Varying a minibinder against a STAS/SEC14 domain protein

The target is a STAS/SEC14 domain-containing protein from an unclassified Maricaulis, and the binder is a 72-residue miniprotein. Every structure and outcome here is computed, and none has been measured in the laboratory.

Target sequence, possibly one domain of the full protein: MQDNRFGFRIDQDAEHGLVTQEIWGVTTPEGLADSAQALGEVCEQNRWPRILMLVSRSDARFSPAQFIAMFEGFVTAFPYVRRIAYTLDLEAHDTEQMLLDTLAWRHQIKVGFFDDVAQARRWVTAS

Starting binder: MFDLLGFTRREIEEYFEDLEEDQDDYLEDRERSGEIDPEQRRRRKEILREVREDFEEEYEEAREEAERERRR

Computed backbone of the complex, before any changes:
Amino acid sequence: MQDNRFGFRIDQDAEHGLVTQEIWGVTTPEGLADSAQALGEVCEQNRWPRILMLVSRSDARFSPAQFIAMFEGFVTAFPYVRRIAYTLDLEAHDTEQMLLDTLAWRHQIKVGFFDDVAQARRWVTAS
Amino acid sequence: MFDLLGFTRREIEEYFEDLEEDQDDYLEDRERSGEIDPEQRRRRKEILREVREDFEEEYEEAREEAERERRR
């Protein structure tokens, strides 16, 4: 059974100071905002520096502008976040990668892009 | 979620001017390391310009919607 219903899950790994969020389904601007708010609530509580975003199963239906607004607000609100890994289809998301590279440089955040979850997890938890 | 109407048009313009400058610094660093060539640098600059245009369009649409709500 296959459906495109939007959803997300957040996991916390205290050993590595890592918050993981997986997002799937048709992700509208409202869905992007809901997932960012939920992630922010966790980050507010733990104040950990590492985030792993598993977004390869997300069908993004938001504009680059909507993403920029969300990203800027998030990193401004949680300045202790220093390292973010994204898992996504690298070939399909060239624009998003270029945007995130620029935004990460601006905010002095380390950002990495991977098509493999295990590789992304190793990278984001590396010292 | 961010409220785009919390910003003036001038603030958005300054944001993108600063972002474009930061991108230039980043791309210069990447080109020096050999990770990108001049054509890739031009393509990335074009992408950011397109994103800026889309952002400004969405901002203007939000302003127009707010105007309509005040006049209903």

The binder lays two helices across a helical face of the target. On the first, Tyr15, Leu19, Asp22, Gln23, Asp25, Tyr26 and Arg30 reach the target's Ile68, Glu72, Asp101, Thr102, Trp105 and Arg106. On the second, Ile47, Val51 and Phe55 cover a largely nonpolar strip including the target's Pro64, Ala65, Ile68, Met98 and Leu99, flanked by binder residues Arg44 and Glu58. Met1 and Phe2 touch the target from an N-terminal loop.

In the first trial, introducing glutamine in place of the binder's Phe2 leaves predicted affinity about the same. The ring rests on the target's Ala69 and Glu72, whereas glutamine only grazes Ala69, and binder Met1 leaves target Met70. These loop contacts seem to contribute little, and Phe2 stays.

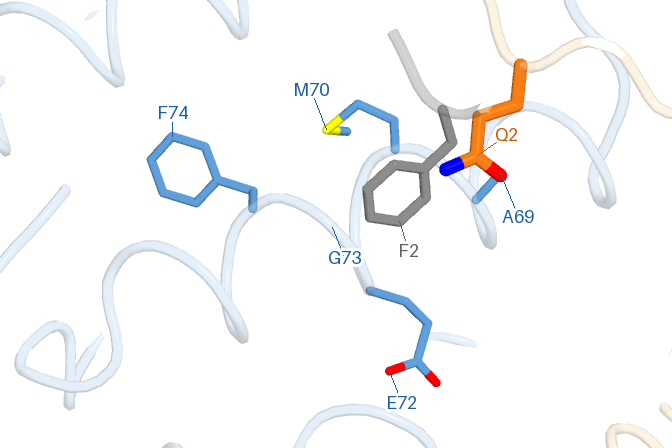
Glutamine (orange) in place of Phe2 (gray), with target residues including Ala69 and Glu72 in blue. The close-ups each come from a single predicted structure, whose polar contacts are dashed; only those that persist from model to model count as bonds in the text.

Leucine in place of Phe55, on the binder's second helix, should come out level with the starting design. The smaller side chain keeps the target's Ala65 but no longer reaches Ile68, and binder Met1 loses target Ala33. An aromatic ring appears optional here, though the substitution is not kept.

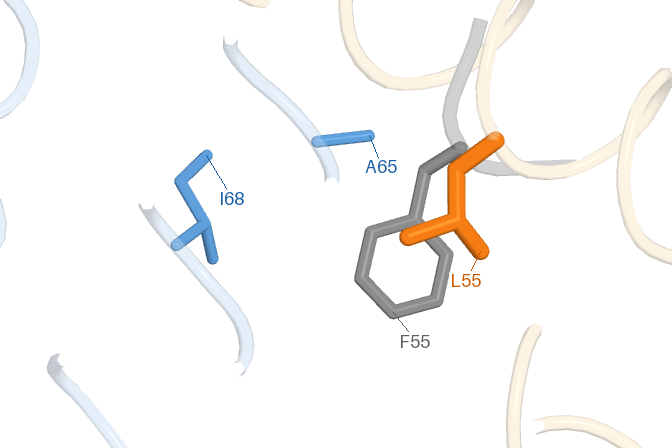
Leucine in place of Phe55, with target Ala65 and Ile68.

What lysine in place of Leu19 does is reduce predicted binding. From the binder's first helix, leucine sits against the target's Thr102 and Arg106, while the lysine variant cannot be placed with confidence. Trading a nonpolar contact for a positive charge beside an arginine is a plausible cause. Leu19 stays.

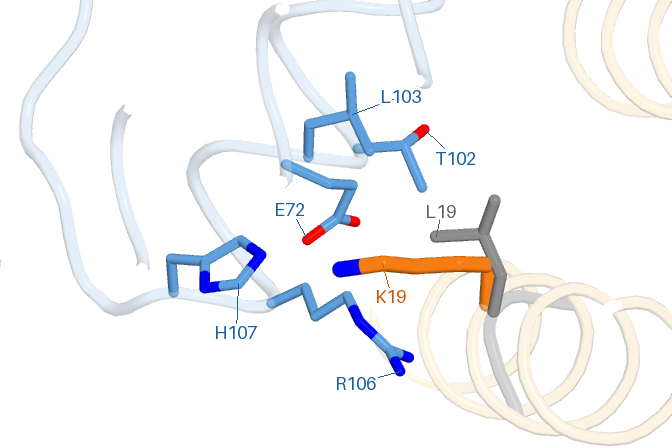
Lysine in place of Leu19, overlaid on the earlier design's pose, with target Thr102, Leu103 and Arg106.

Introducing valine in place of Leu4, in the binder's loop, leaves computed affinity essentially unchanged. Neither side chain touches the target consistently, and binder Met1 again lets go of target Met70 at no evident cost. Leu4 is retained.

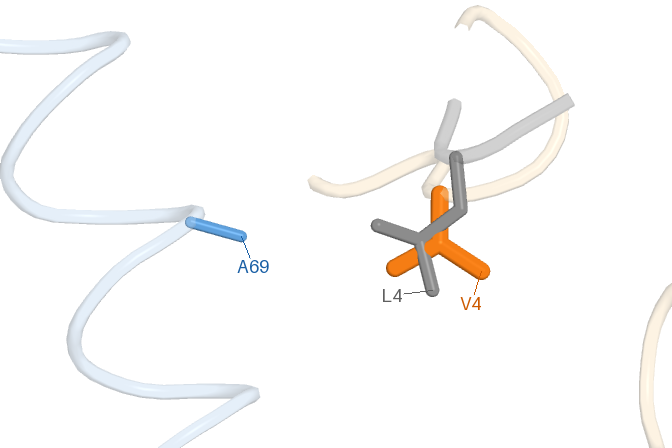
Valine in place of Leu4, with target Ala69.

Serine in place of Gln23, on the first helix, is expected to finish even with the starting design. Glutamine lies against the target's Thr102, which the shorter serine hardly reaches, so this contact seems to matter little at this stage. Gln23 remains.

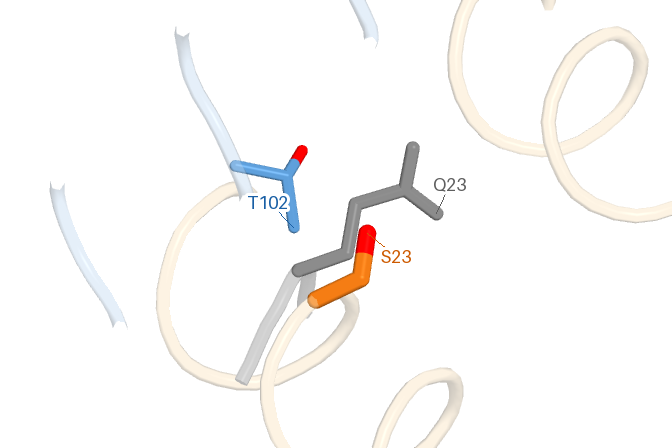
Serine in place of Gln23, with target Thr102.

Glutamate in place of Asp54, on the second helix, leaves predicted binding much as it was. Aspartate has no consistent target partner, and the substitution only lengthens the acid. The variant's pose is uncertain, however, so the tie says little about the position. Asp54 stays.

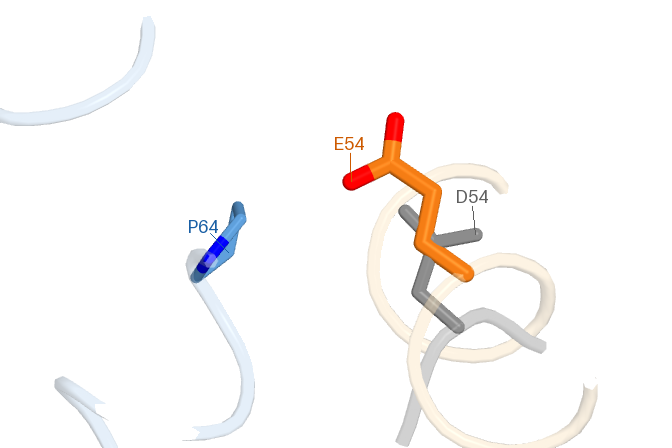
Glutamate in place of Asp54, with target Pro64.

Introducing tyrosine in place of Arg44, on the second helix, greatly increases predicted affinity. Arginine lies on the target's Met98 and forms a salt bridge with Asp101. Tyrosine packs against both and hydrogen-bonds to Asp101. Elsewhere, binder Arg43 reaches Met98, Gln23 hydrogen-bonds to Thr102, and Asp22 gains a backbone hydrogen bond with Trp105, while Met1 loses Ala33. A rigid ring probably covers the methionine better than a flexible charged chain, with its hydroxyl still serving the aspartate. This becomes the best design so far, and Tyr44 is carried forward.

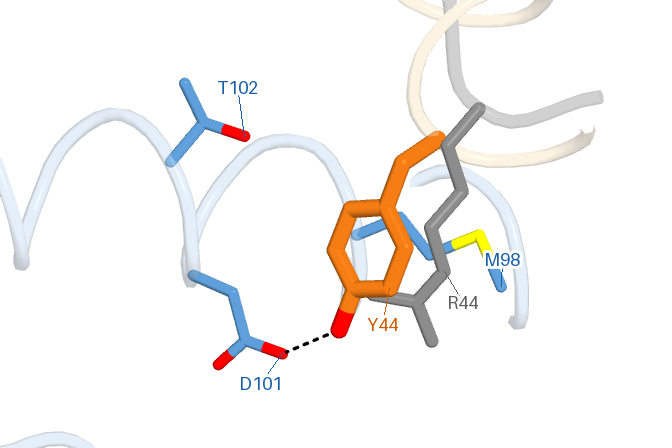
Tyrosine in place of Arg44, with target Met98, Asp101 and Thr102.

Arginine in place of Glu58, further along that helix, should fall behind the best design so far in predicted binding. Both residues hydrogen-bond to the target's Ser63, so the local contact does not explain the drop. The losses are distant: binder Phe2 with target Gln66, Asp22 with Trp105, and Arg30 with Asp101. Reversing the charge may shift how the binder sits. Glu58 is kept.

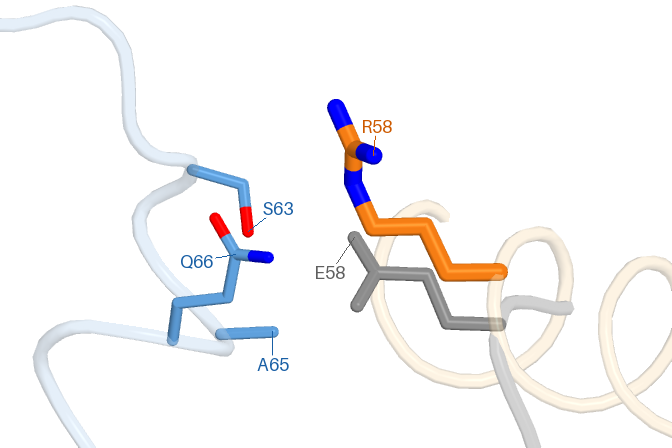
Arginine in place of Glu58, with target Ser63, Ala65 and Gln66.

What asparagine in place of Asp22 does, on the first helix, is boost predicted binding. The backbone hydrogen bond with the target's Trp105 survives, and the salt bridge to Arg106 gives way to packing. Binder Asp18, a turn away, now pairs with Arg106, while Arg30 loses its bridge to Asp101. The arginine may be better served by an acid at 18 with a neutral neighbor at 22. Asn22 joins Tyr44 in the best design so far.

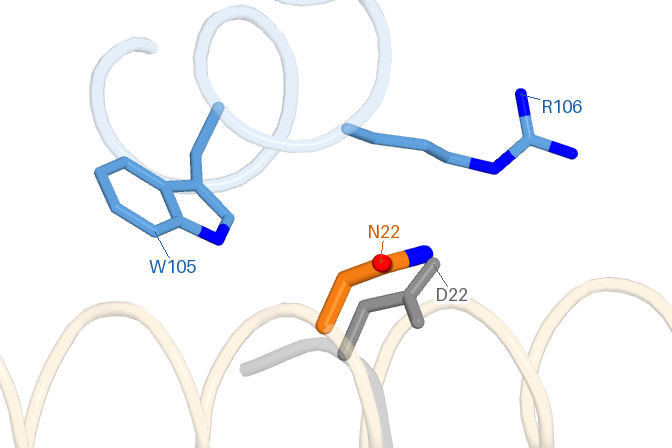
Asparagine in place of Asp22, with target Trp105 and Arg106.

Introducing tryptophan in place of the binder's Tyr26 decreases predicted affinity. Both rings rest on the target's Asp101 and Trp105, but only tyrosine hydrogen-bonds to Asp101. Binder Asn22 also comes away from Arg106, and Asp29 from Trp105. The larger ring seems to give up a well-placed hydroxyl and disturb its neighbors, so Tyr26 stays.

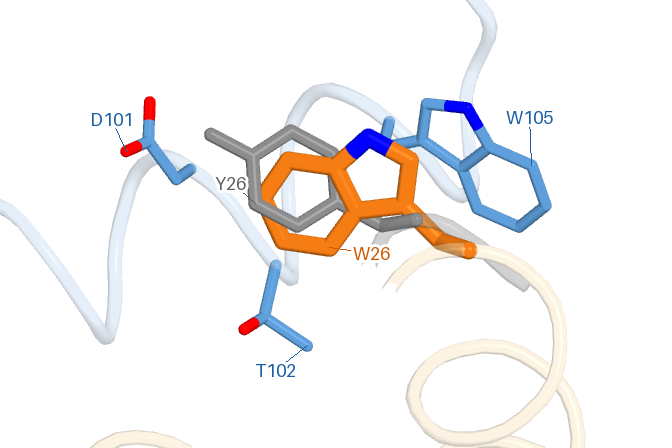
Tryptophan in place of Tyr26, with target Asp101, Thr102 and Trp105.

Asparagine in place of Leu19 is predicted to come out far behind the best design so far. Leucine now nestles among the target's Thr102, Leu103 and Arg106, and the variant has no reliable pose. Since neutral asparagine suffers as well as lysine, charge cannot be the whole explanation. The likelier common cause is the loss of leucine's nonpolar packing, and Leu19 is retained.

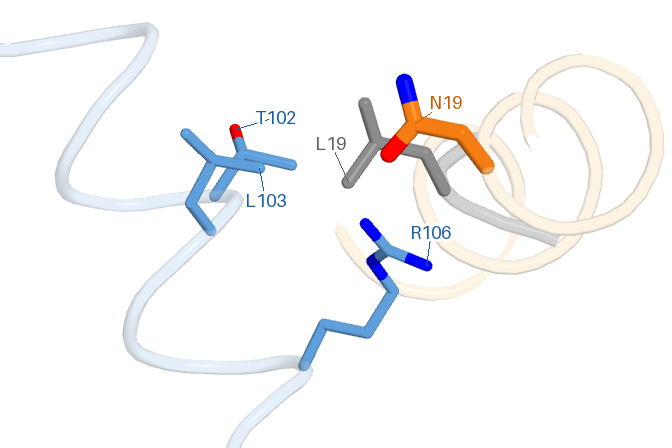
Asparagine in place of Leu19, with target Thr102, Leu103 and Arg106.

Leucine in place of Ile47, on the second helix, leaves modelled binding about where it was. It keeps isoleucine's contacts with the target's Thr95 and Met98 and adds Leu99. Binder Asn22 gains a hydrogen bond to Arg106, while Phe55 loses Ile68. Either isomer seems to suit this nonpolar patch, and Ile47 stays.

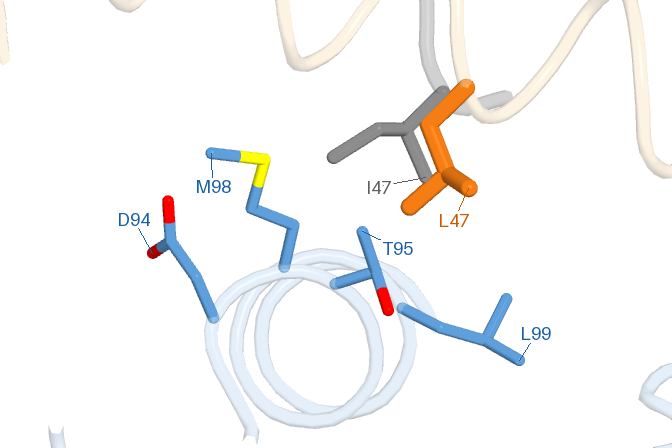
Leucine in place of Ile47, with target Thr95, Met98 and Leu99.

Introducing glutamate in place of Asp18, on the first helix, increases predicted affinity. Both acids form a salt bridge with the target's Arg106, but with glutamate present, binder Asn22 trades its backbone hydrogen bond with Trp105 for a hydrogen bond to Arg106. The extra methylene may let the salt bridge form more comfortably. Glu18 joins Asn22 and Tyr44 in the best design so far.

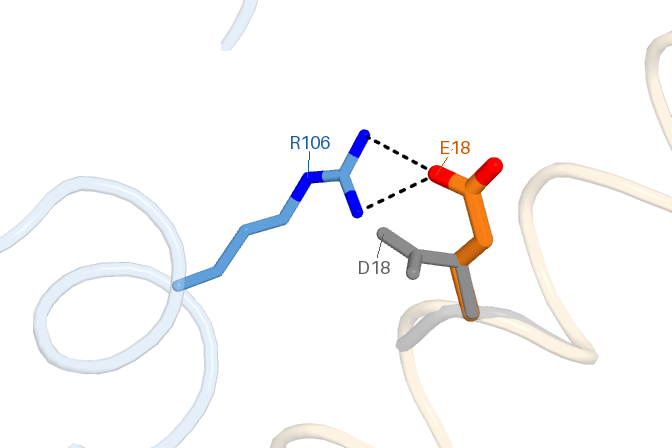
Glutamate in place of Asp18, with target Arg106.

Tryptophan in place of Tyr26, now tried alongside Glu18, is expected to finish far behind the best design so far. Again the ring packs on the target's Asp101 and Trp105 without tyrosine's hydrogen bond, and binder Asp29 loses Trp105. Asn22 now gives up its hydrogen bond to Arg106 as well as its packing, which may explain the steeper drop. Tyr26 remains.

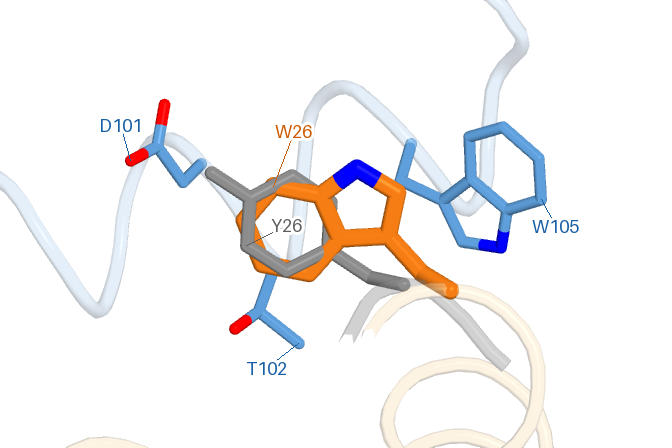
Tryptophan in place of Tyr26 in the Glu18 design, with target Asp101, Thr102 and Trp105.

Leucine in place of Ile47, repeated in this background, leaves predicted binding essentially as it was. It again adds the target's Leu99 to Thr95 and Met98, a reminder that touching more of the target need not help. Ile47 is kept.

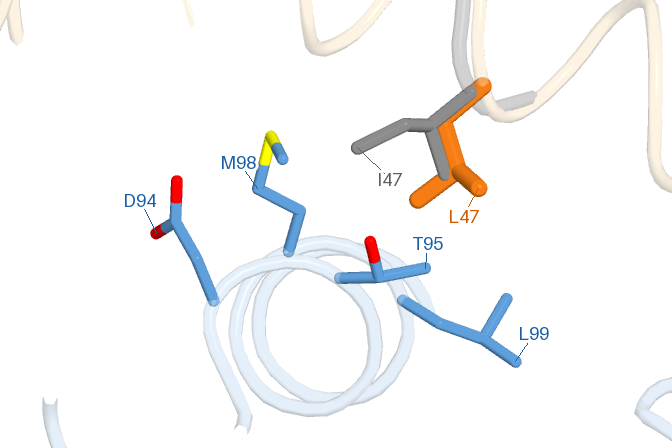
Leucine in place of Ile47 in the Glu18 design, with target Thr95, Met98 and Leu99.

Introducing glutamate in place of Asp25, on the first helix, leaves computed affinity about the same. Aspartate by now only brushes the target's Trp105, and the longer glutamate settles against it. An acid probably gains little from leaning on this ring, and Asp25 stays.

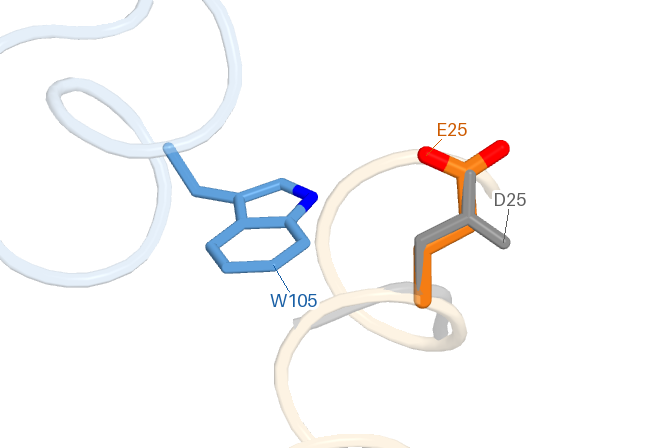
Glutamate in place of Asp25, with target Trp105.

Isoleucine in place of the binder's Met1 should come out level with the best design so far in predicted binding. Methionine touches the target's Met70, whereas isoleucine touches Ala33. This interchangeability suggests a loosely held terminus, and Met1 is retained.

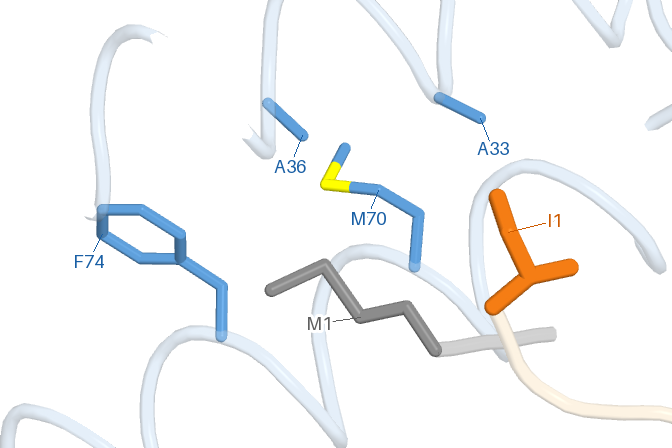
Isoleucine in place of Met1, with target Ala33 and Met70.

The best design overall carries Glu18, Asn22 and Tyr44. It is predicted to bind far better than the starting design, with a confidently modelled interface.

Final binder: MFDLLGFTRREIEEYFEELEENQDDYLEDRERSGEIDPEQRRRYKEILREVREDFEEEYEEAREEAERERRR

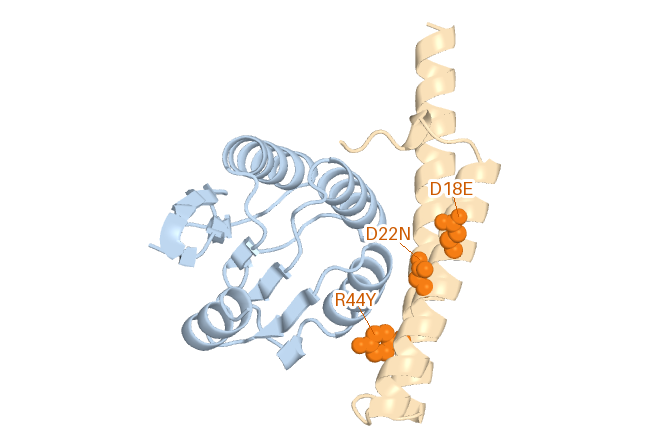
The final complex, with the target pale blue, the binder pale orange and the substituted side chains at 18, 22 and 44 as orange spheres.

The predictions favor a binder that closely fits the target helix running from Met98 to Arg106. They favor tyrosines at binder positions 26 and 44, each combining ring packing with a hydrogen bond to the target's Asp101, and nonpolar leucine at 19 against Thr102, Leu103 and Arg106. That arginine is best met, among the variants tried, by glutamate at 18 and neutral asparagine at 22. On the second helix, isoleucine or leucine serves at 47 and phenylalanine or leucine at 55, while glutamate is preferred to arginine at 58. The binder's Tyr15 and Val51 also sit in the interface but are untested, and the N-terminal loop and positions 23 and 25 tolerate the changes tried. The predictions advise against polar or charged replacements for Leu19, tryptophan at 26 and charge reversal at 58, and they give no reason to prize a salt bridge over a neutral side chain that fits well.